The target was a DUF2703 domain-containing protein from the Terrabacteria group.

Target sequence: MEITFLYFEDCPSHEEALDRLREVLQEEGIESSIEMIRVETVEQAQDHCFVGSPTILVDGQDIISPSAGTRYGLACRVYALEDGRISPLPSREMIRRALRSALDHAHE

Starting binder sequence: SEEKIVDEIEEYIEEVLKQYLSPEEAKELVKKYREALRDGIRQLIEAIRERFGNMSDEKMRRFLKFAFHDPGVIYLIIEEEEKRQNQ

Structure prediction before any mutation:
């Protein structure tokens, strides 16, 4: 399992999101390193298909499909929670679901 | 103040939408979903303040513009409001 964490320094939520990712990895008993990619320029955002900070990829797949019309760029990402609220952070359940889905595919 | 920030970001949302829609379409979309968009801005302000504490109004506006620069975020708020209206 390969985990990638992409972020833009000017969006303040990435530190808490990274802590959240680490906590869920520990809860799930997953011992994977996290590849950290700091996105600093529009060209880098385009090269990485970066829709905004933070972005978490599990085996190259975004844990949440970006909304229609999303562009690559230096942006702060917003996630829709299950209750309809919006958040600058992915929920623990979004992260957990993506990790569990990746584990299921690894056993196939 | 918070409401001044909300007013400014609402105007910014319309400007972002004008990059993808005609000026009339952008204006009508913002008008139709004005309260949902404003509530989304307020939720983000609250979430940021809860996590990072004191932040100047200038830094808050900068963060929010980075968030709403992406039209996907705008459409996400609109899609959630449509789900609510259809219940």
């Amino acid at each position: 399992m390969e985990i990638t964490f992409l972020y833009f320094e000017d969006c303040p939520s990435h530190e808490e999101a990274l802590d959240r990712l680490r906590e869920v990895l520990q809860e799930e008993g997953i011992e994977s390193s996290i590849e950290m990619i700091r996105v600093e320029t529009v060209e880098q955002a385009q090269d990485h298909c970066f829709v905004g900070s933070p972005t978490i990829l599990v085996d190259g797949q975004d844990i949440i499909s970006p909304s229609a019309g999303t562009r690559y760029g230096l942006a702060c990402r917003v996630y829709a929670l299950e209750d309809g609220r919006i958040s600058p952070l992915p929920s623990r359940e979004m992260i957990r679901r993506a990790l569990r889905s990746a584990l299921d595919h690894a056993h196939e | 103040s918070e409401e001044k920030i909300v007013d400014e970001i609402e105007e910014y949302i319309e400007e972002v939408l004008k990059q993808y829609l005609s000026p009339e379409e952008a204006k009508e979309l913002v008008k139709k979903y004005r309260e949902a968009l404003r509530d989304g801005i307020r939720q983000l302000i609250e979430a940021i303040r809860e996590r990072f504490g004191n932040m100047s109004d200038e830094k808050m506006r900068r963060f929010l513009k980075f968030a709403f620069h992406d039209p996907g975020v705008i459409y996400l708020i609109i899609e959630e409001e449509e789900k609510r209206q259809n219940q």

All structures and binding outcomes described here were predicted by computation, and none was measured in an assay.

## Variant 1

The starting design received p.Arg51Met and p.Glu80Asp. Binder Arg51, in helix 2, lay against target Leu89 and formed a salt bridge with Glu16, close to the like-charged Arg20. Binder Glu80, in helix 4, grazed target Ala80 and Gly84. Engineered in together, the replacements loosened predicted binding and were dropped. The variant could not be placed reliably on the target. Losing the salt bridge may have mattered, but neither replacement was tested alone.

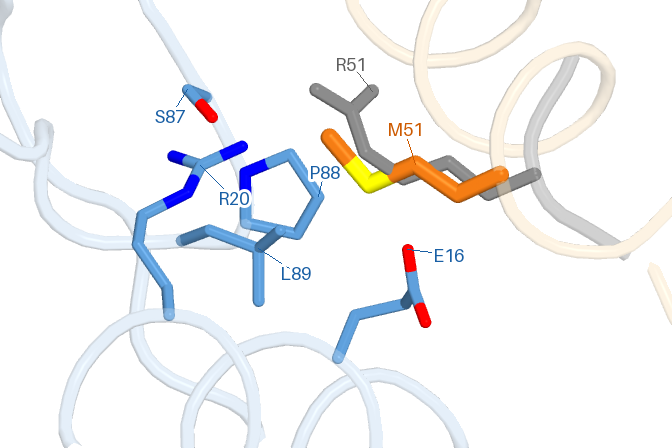
The p.Arg51Met site, with the old side chain in gray, the new one in orange, and target Glu16, Arg20 and Leu89 in blue. These views use one predicted model apiece and draw its polar contacts as dashes; the text follows the consensus of the predictions, so the two can differ.

## Variant 2

This variant combined p.Gln43His and p.Leu76Ser. Binder Gln43, in helix 2, touched target Ile86 and hydrogen-bonded to its backbone, while binder Leu76, in helix 4, rested on target Ala80. Predicted binding after the pair was reduced, and neither was kept. No dependable pose emerged. Either a disturbed hydrogen bond or lost nonpolar surface could have been responsible.

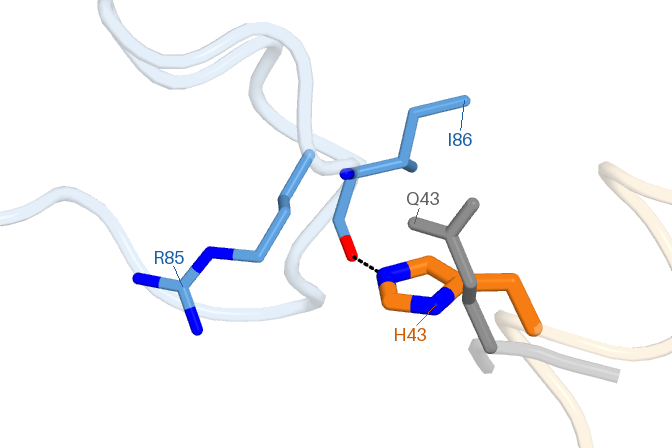
The p.Gln43His site beside target Arg85 and Ile86.

## Variant 3

The replacement p.Val73Glu put a charge in helix 4, where binder Val73 touched target Val78. Predicted affinity showed no real departure from the running best, so valine stayed. Glutamate still met target Val78, and binder Leu76 gained a contact there too. Its methylene groups may have stood in for valine while the carboxylate stayed solvated.

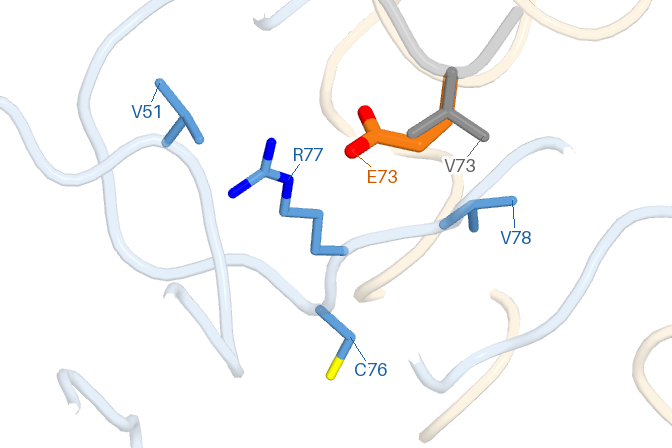
The p.Val73Glu site with target Val51, Cys76, Arg77 and Val78.

## Variant 4

With p.Leu76Asn, the binder leucine resting on target Ala80 became a polar amide. According to the prediction, this made the binder worse at holding the target, and it was set aside. The bound arrangement was uncertain. Asparagine is costly to strip of water and was probably a poor partner for an alanine methyl group.

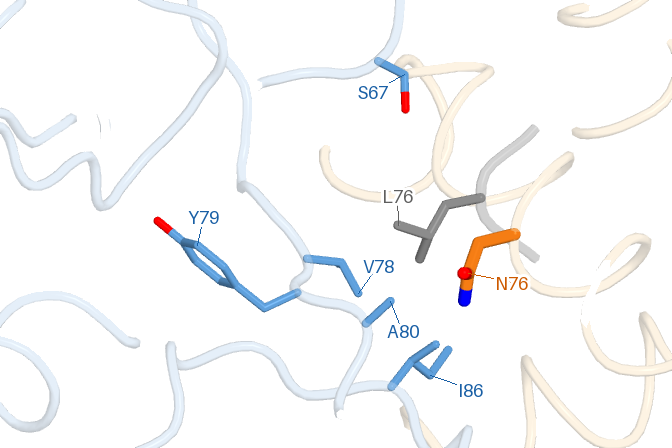
The p.Leu76Asn site with target Ser67, Val78 and Ala80.

## Variant 5

The replacement p.Val73Trp put an indole where the binder's valine met target Val78. It was evaluated for its effect on binding, and the computed call was unfavorable. The starting design remained the running best. No trustworthy pose was obtained, though a large, rigid ring may have been hard to fit there.

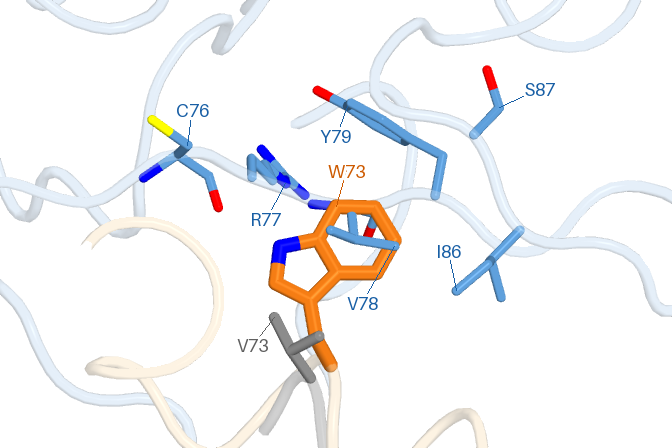
The p.Val73Trp variant laid onto the earlier design's pose, near target Cys76, Val78 and Ile86.

## Variant 6

In helix 3, p.His69Lys replaced a histidine that only brushed target Leu74. Engineered into the running best, it greatly tightened predicted binding and was carried forward. Binder Lys69 hydrogen-bonded to the backbone of target Leu74 and lay against Ala75. Binder Gly72 also gained a backbone hydrogen bond to target Ser67, and binder Leu76 reached target Ser67 and Val78. The long, flexible lysine probably reached a carbonyl that histidine could not, helping the neighboring helix settle.

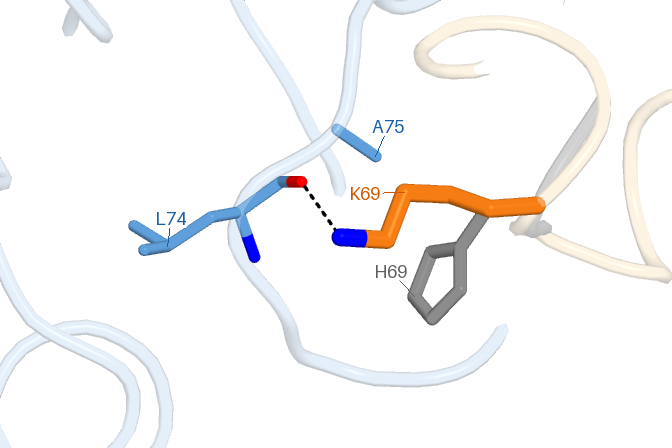
The p.His69Lys site beside target Leu74 and Ala75.

## Variant 7

Helix 4 received p.Leu76Gln and p.Glu79Lys. Binder Leu76 contacted target Ser67, Val78 and Ala80, whereas binder Glu79 scarcely reached target Ala68. Modelled binding after these replacements was sharply reduced, and both were discarded. The complex had no reliable pose. A polar residue at position 76 was the likelier cause, given p.Leu76Asn, but the charge reversal could have contributed.

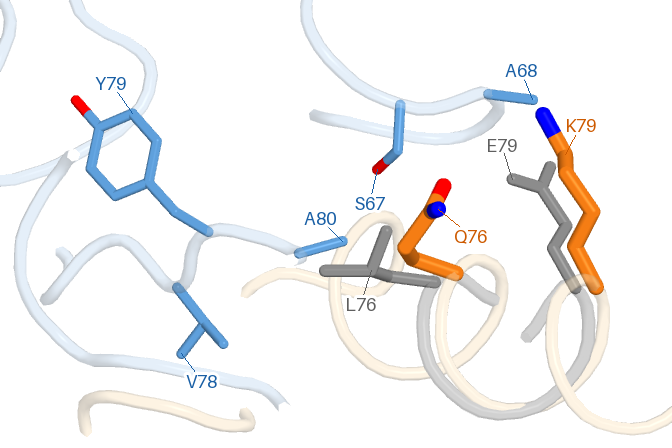
The p.Leu76Gln and p.Glu79Lys variant laid onto the earlier design's pose, near target Ser67, Ala68, Val78 and Ala80.

## Variant 8

The replacement p.Val73Trp was tried again, now with binder Lys69 present and the valine still against target Val78. Predicted affinity showed a steep decline from the running best, which stood. Again the binder could not be positioned with confidence, suggesting that the lysine's contacts did not compensate for a poorly fitting ring.

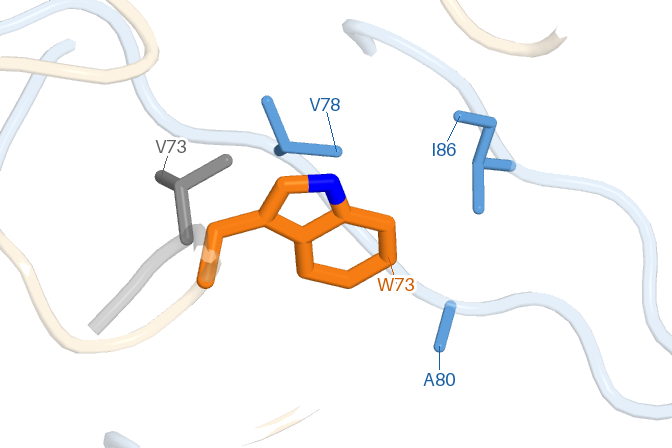
The p.Val73Trp site with target Val78, Ala80 and Ile86.

## Variant 9

In helix 2, p.Phe52Leu replaced a ring lying on target Pro12 and Ser13. According to the prediction, the binder was no better or worse at holding the target, and the change was not kept. Leucine preserved both contacts, so aromaticity seemed unnecessary. Binder Phe63 gained target Pro88, while binder Arg51, Leu76 and Glu80 lost packing against target Glu16, Ser67 and Ala80, respectively.

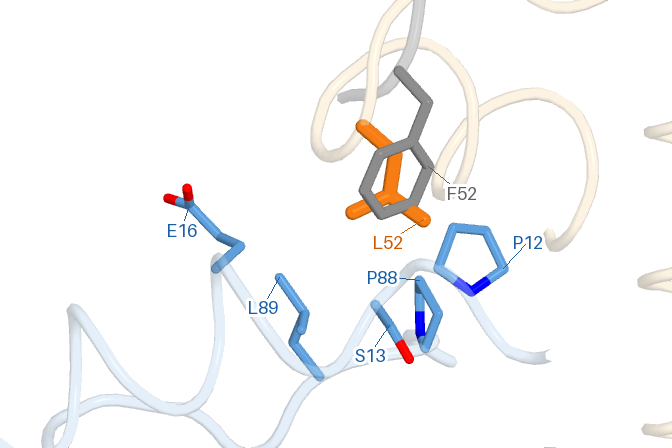
The p.Phe52Leu site with target Pro12, Ser13, Glu16 and Pro88.

## Variant 10

The replacement p.Gln43Glu altered a binder glutamine that touched target Arg85 and Ile86 and hydrogen-bonded to the latter's backbone. The computed call on binding was unfavorable, and glutamine stayed. Glutamate made the same contacts, so they did not explain the result. One possibility was that a charge so near the target backbone carried a desolvation cost.

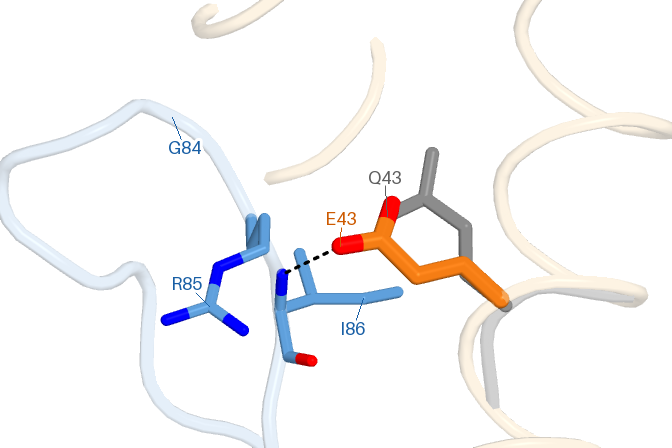
The p.Gln43Glu site beside target Gly84, Arg85 and Ile86.

## Variant 11

With p.Leu76Phe, a ring replaced the binder leucine touching target Ser67, Val78 and Ala80. Built into the running best, it greatly loosened predicted binding and was rejected. Phenylalanine contacted target Ala80, Gly84 and Ile86. Binder Tyr20 gained a hydrogen bond to target Arg71, but binder Phe66 lost its backbone bond to target Cys76, and binder Lys69 let go of target Leu74 and Ala75. The bulkier side chain probably shifted the binder enough to unseat helix 3.

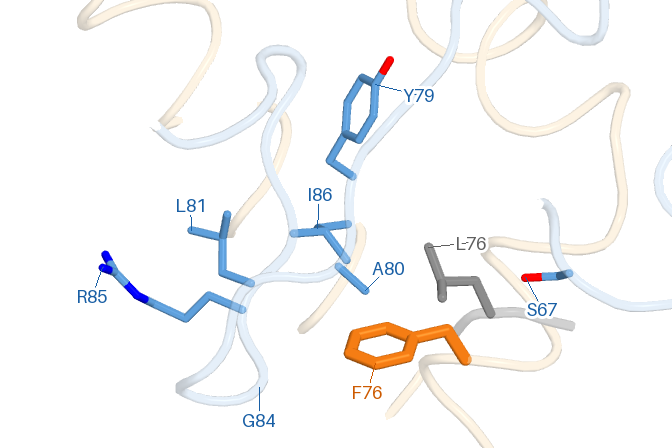
The p.Leu76Phe site with target Ser67, Ala80, Gly84 and Ile86.

## Variant 12

The replacement p.Val73Ile added one carbon to the binder side chain facing target Val78. Predicted binding afterward was much reduced, and valine was retained. There was no dependable pose to inspect. Since glutamate had been tolerated and tryptophan had not, the site may have admitted a flexible chain but no extra branched or rigid bulk.

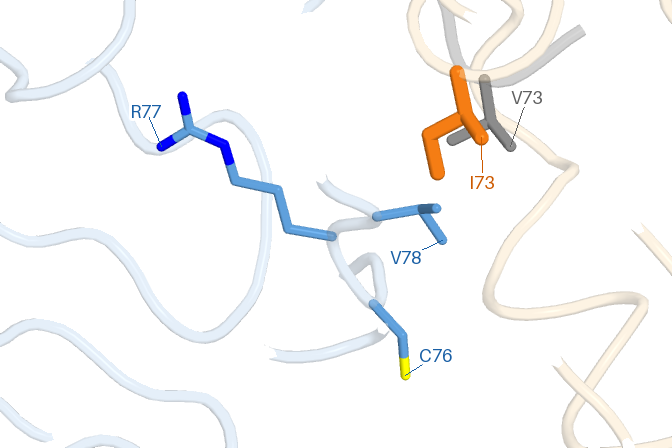
The p.Val73Ile site beside target Cys76, Arg77 and Val78.

## Variant 13

In helix 3, p.Phe66Gly replaced a residue that covered target Phe8, Asp10 and Cys76 and shared a backbone-to-backbone hydrogen bond with that cysteine. Expected affinity fell far below the running best, which stood. Glycine kept the hydrogen bond but none of the packing, and binder Glu80 lost contact with target Ala80. The backbone bond alone seemed insufficient, and glycine may also have destabilized the helix.

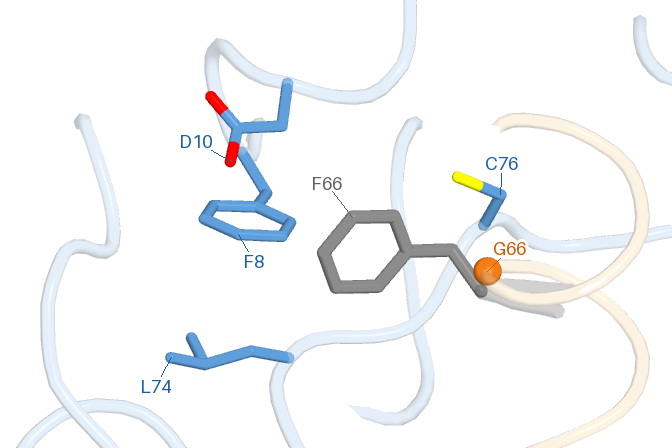
The p.Phe66Gly site with target Phe8, Asp10, Leu74 and Cys76.

## Variant 14

Also in helix 3, p.Ala67Met replaced an alanine in faint contact with target Cys76 and Val78. According to the prediction, it made the binder far better at holding the target, and this variant became the running best. Methionine packed against target Pro12, Cys76, Val78 and Pro88, and binder Leu44 gained target Ser87. The pliable, nonpolar chain probably filled a hydrophobic hollow that alanine had left empty.

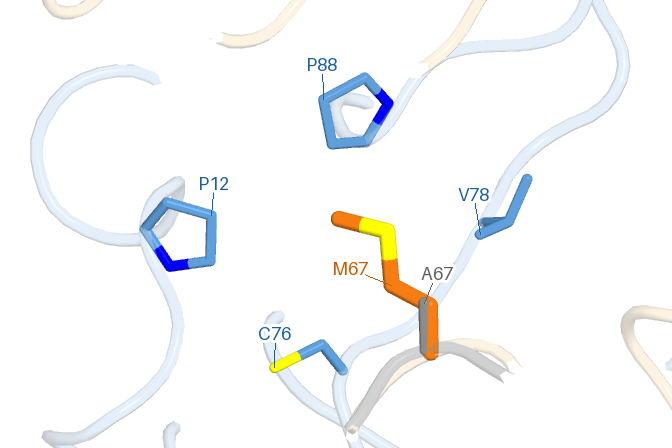
The p.Ala67Met site among target Pro12, Cys76, Val78 and Pro88.

## Variant 15

In helix 2, p.Glu46Gly replaced a glutamate salt-bridged to target Arg85. Its effect on binding was evaluated, and the computed call was neutral, so glutamate stayed. Glycine made no lasting target contact. The bridge apparently contributed little, as is common where water competes for both charges.

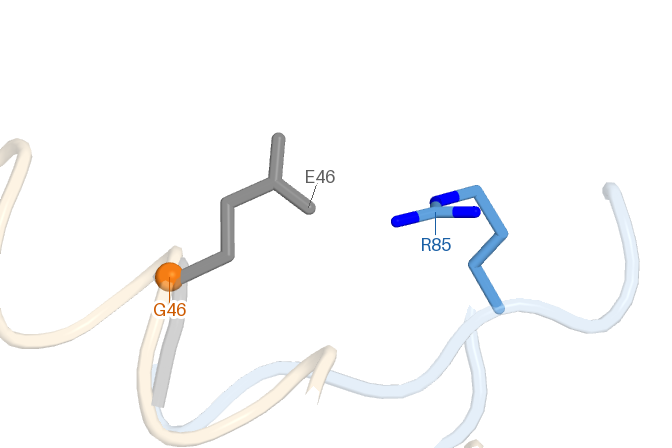
The p.Glu46Gly site opposite target Arg85.

## Variant 16

This variant paired p.Phe52Ile with p.Phe66Leu. Binder Phe52 lay on target Pro12 and Ser13, and binder Phe66 on target Phe8, Asp10 and Cys76. Engineered into the running best, the pair tightened predicted binding, and both were carried forward.

Binder Ile52 kept the old contacts and added target Pro88, while binder Leu66 preserved both the packing and the backbone hydrogen bond. Binder Phe63 gained target Cys11, Ser13 and Cys76, although binder Arg51 lost its packing and salt bridge with target Glu16. The smaller side chains may have let this patch fit more closely, but neither could be credited alone.

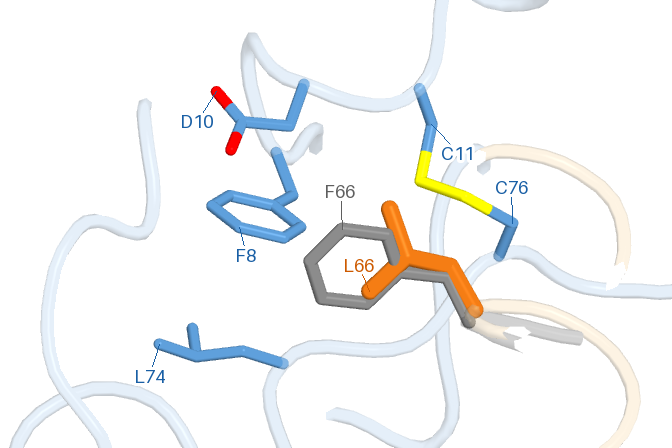
The p.Phe66Leu site with target Phe8, Asp10, Cys11 and Cys76.

## Variant 17

In the loop between helices 3 and 4, p.Asp70Asn replaced an aspartate that touched target Thr70 and hydrogen-bonded to the backbone of target Arg71. Predicted affinity did not depart appreciably from the running best, and aspartate remained. Asparagine kept both contacts and added a hydrogen bond to the backbone of target Val51, perhaps merely exchanging one already made with water.

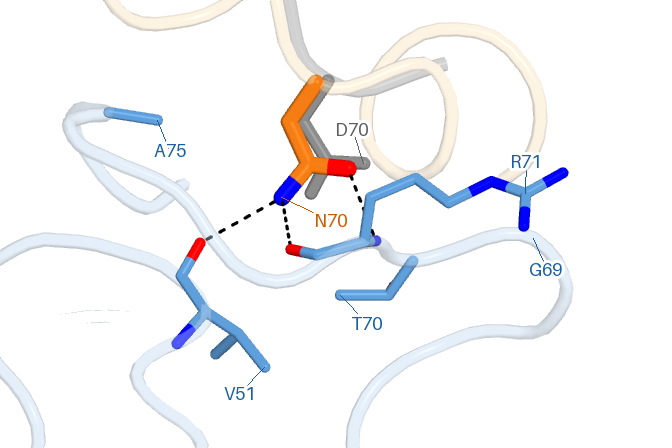
The p.Asp70Asn site with target Val51, Thr70 and Arg71.

## Variant 18

In helix 3, p.Arg62Lys replaced an arginine that formed a salt bridge with target Asp10. By the prediction, the binder held the target about as well as before, and the change was not adopted. Lysine found no steady partner on the target, suggesting that this bridge was also dispensable.

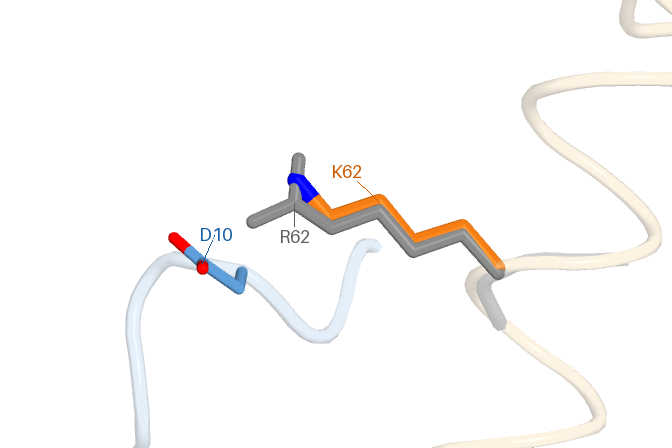
The p.Arg62Lys site opposite target Asp10.

## The overall best

Variant 16 was the overall best, carrying p.Phe52Ile, p.Phe66Leu, p.Ala67Met and p.His69Lys. It was predicted to bind far better than the starting design, and its interface was modelled with confidence.

Final binder sequence: SEEKIVDEIEEYIEEVLKQYLSPEEAKELVKKYREALRDGIRQLIEAIRERIGNMSDEKMRRFLKLMFKDPGVIYLIIEEEEKRQNQ

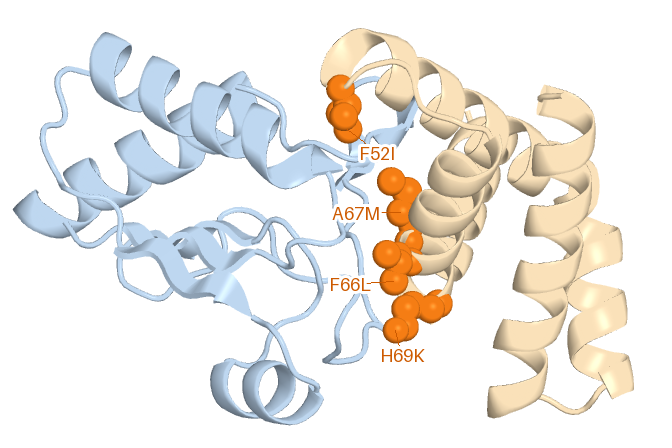
The whole final complex, with the target in pale blue, the binder in pale orange, and side chains that differ from the start as orange spheres.

## What the predictions favored

The predictions favored closely fitted nonpolar side chains, supported by hydrogen bonds to the target backbone. The largest gains came in binder helix 3, from methionine at 67, filling space by target Cys76, Val78 and Pro88, and lysine at 69, reaching the backbone of target Leu74. Binder position 66 needed a hydrophobic side chain over target Phe8 and Cys76. Leucine there, paired with isoleucine at 52, did best, with binder Phe63 packing alongside.

Along the target stretch from Val78 to Ile86, the preferred binder residues were glutamine at 43, valine at 73 (though glutamate was tolerated) and leucine at 76. Binder Leu44 and Ile77 also packed there but were never varied.

Changes to avoid in the binder were glutamate at 43, glycine at 66, isoleucine or tryptophan at 73, and polar residues or phenylalanine at 76. The salt bridges from binder positions 46 and 62, and an extra hydrogen bond from 70, made little difference to predicted binding.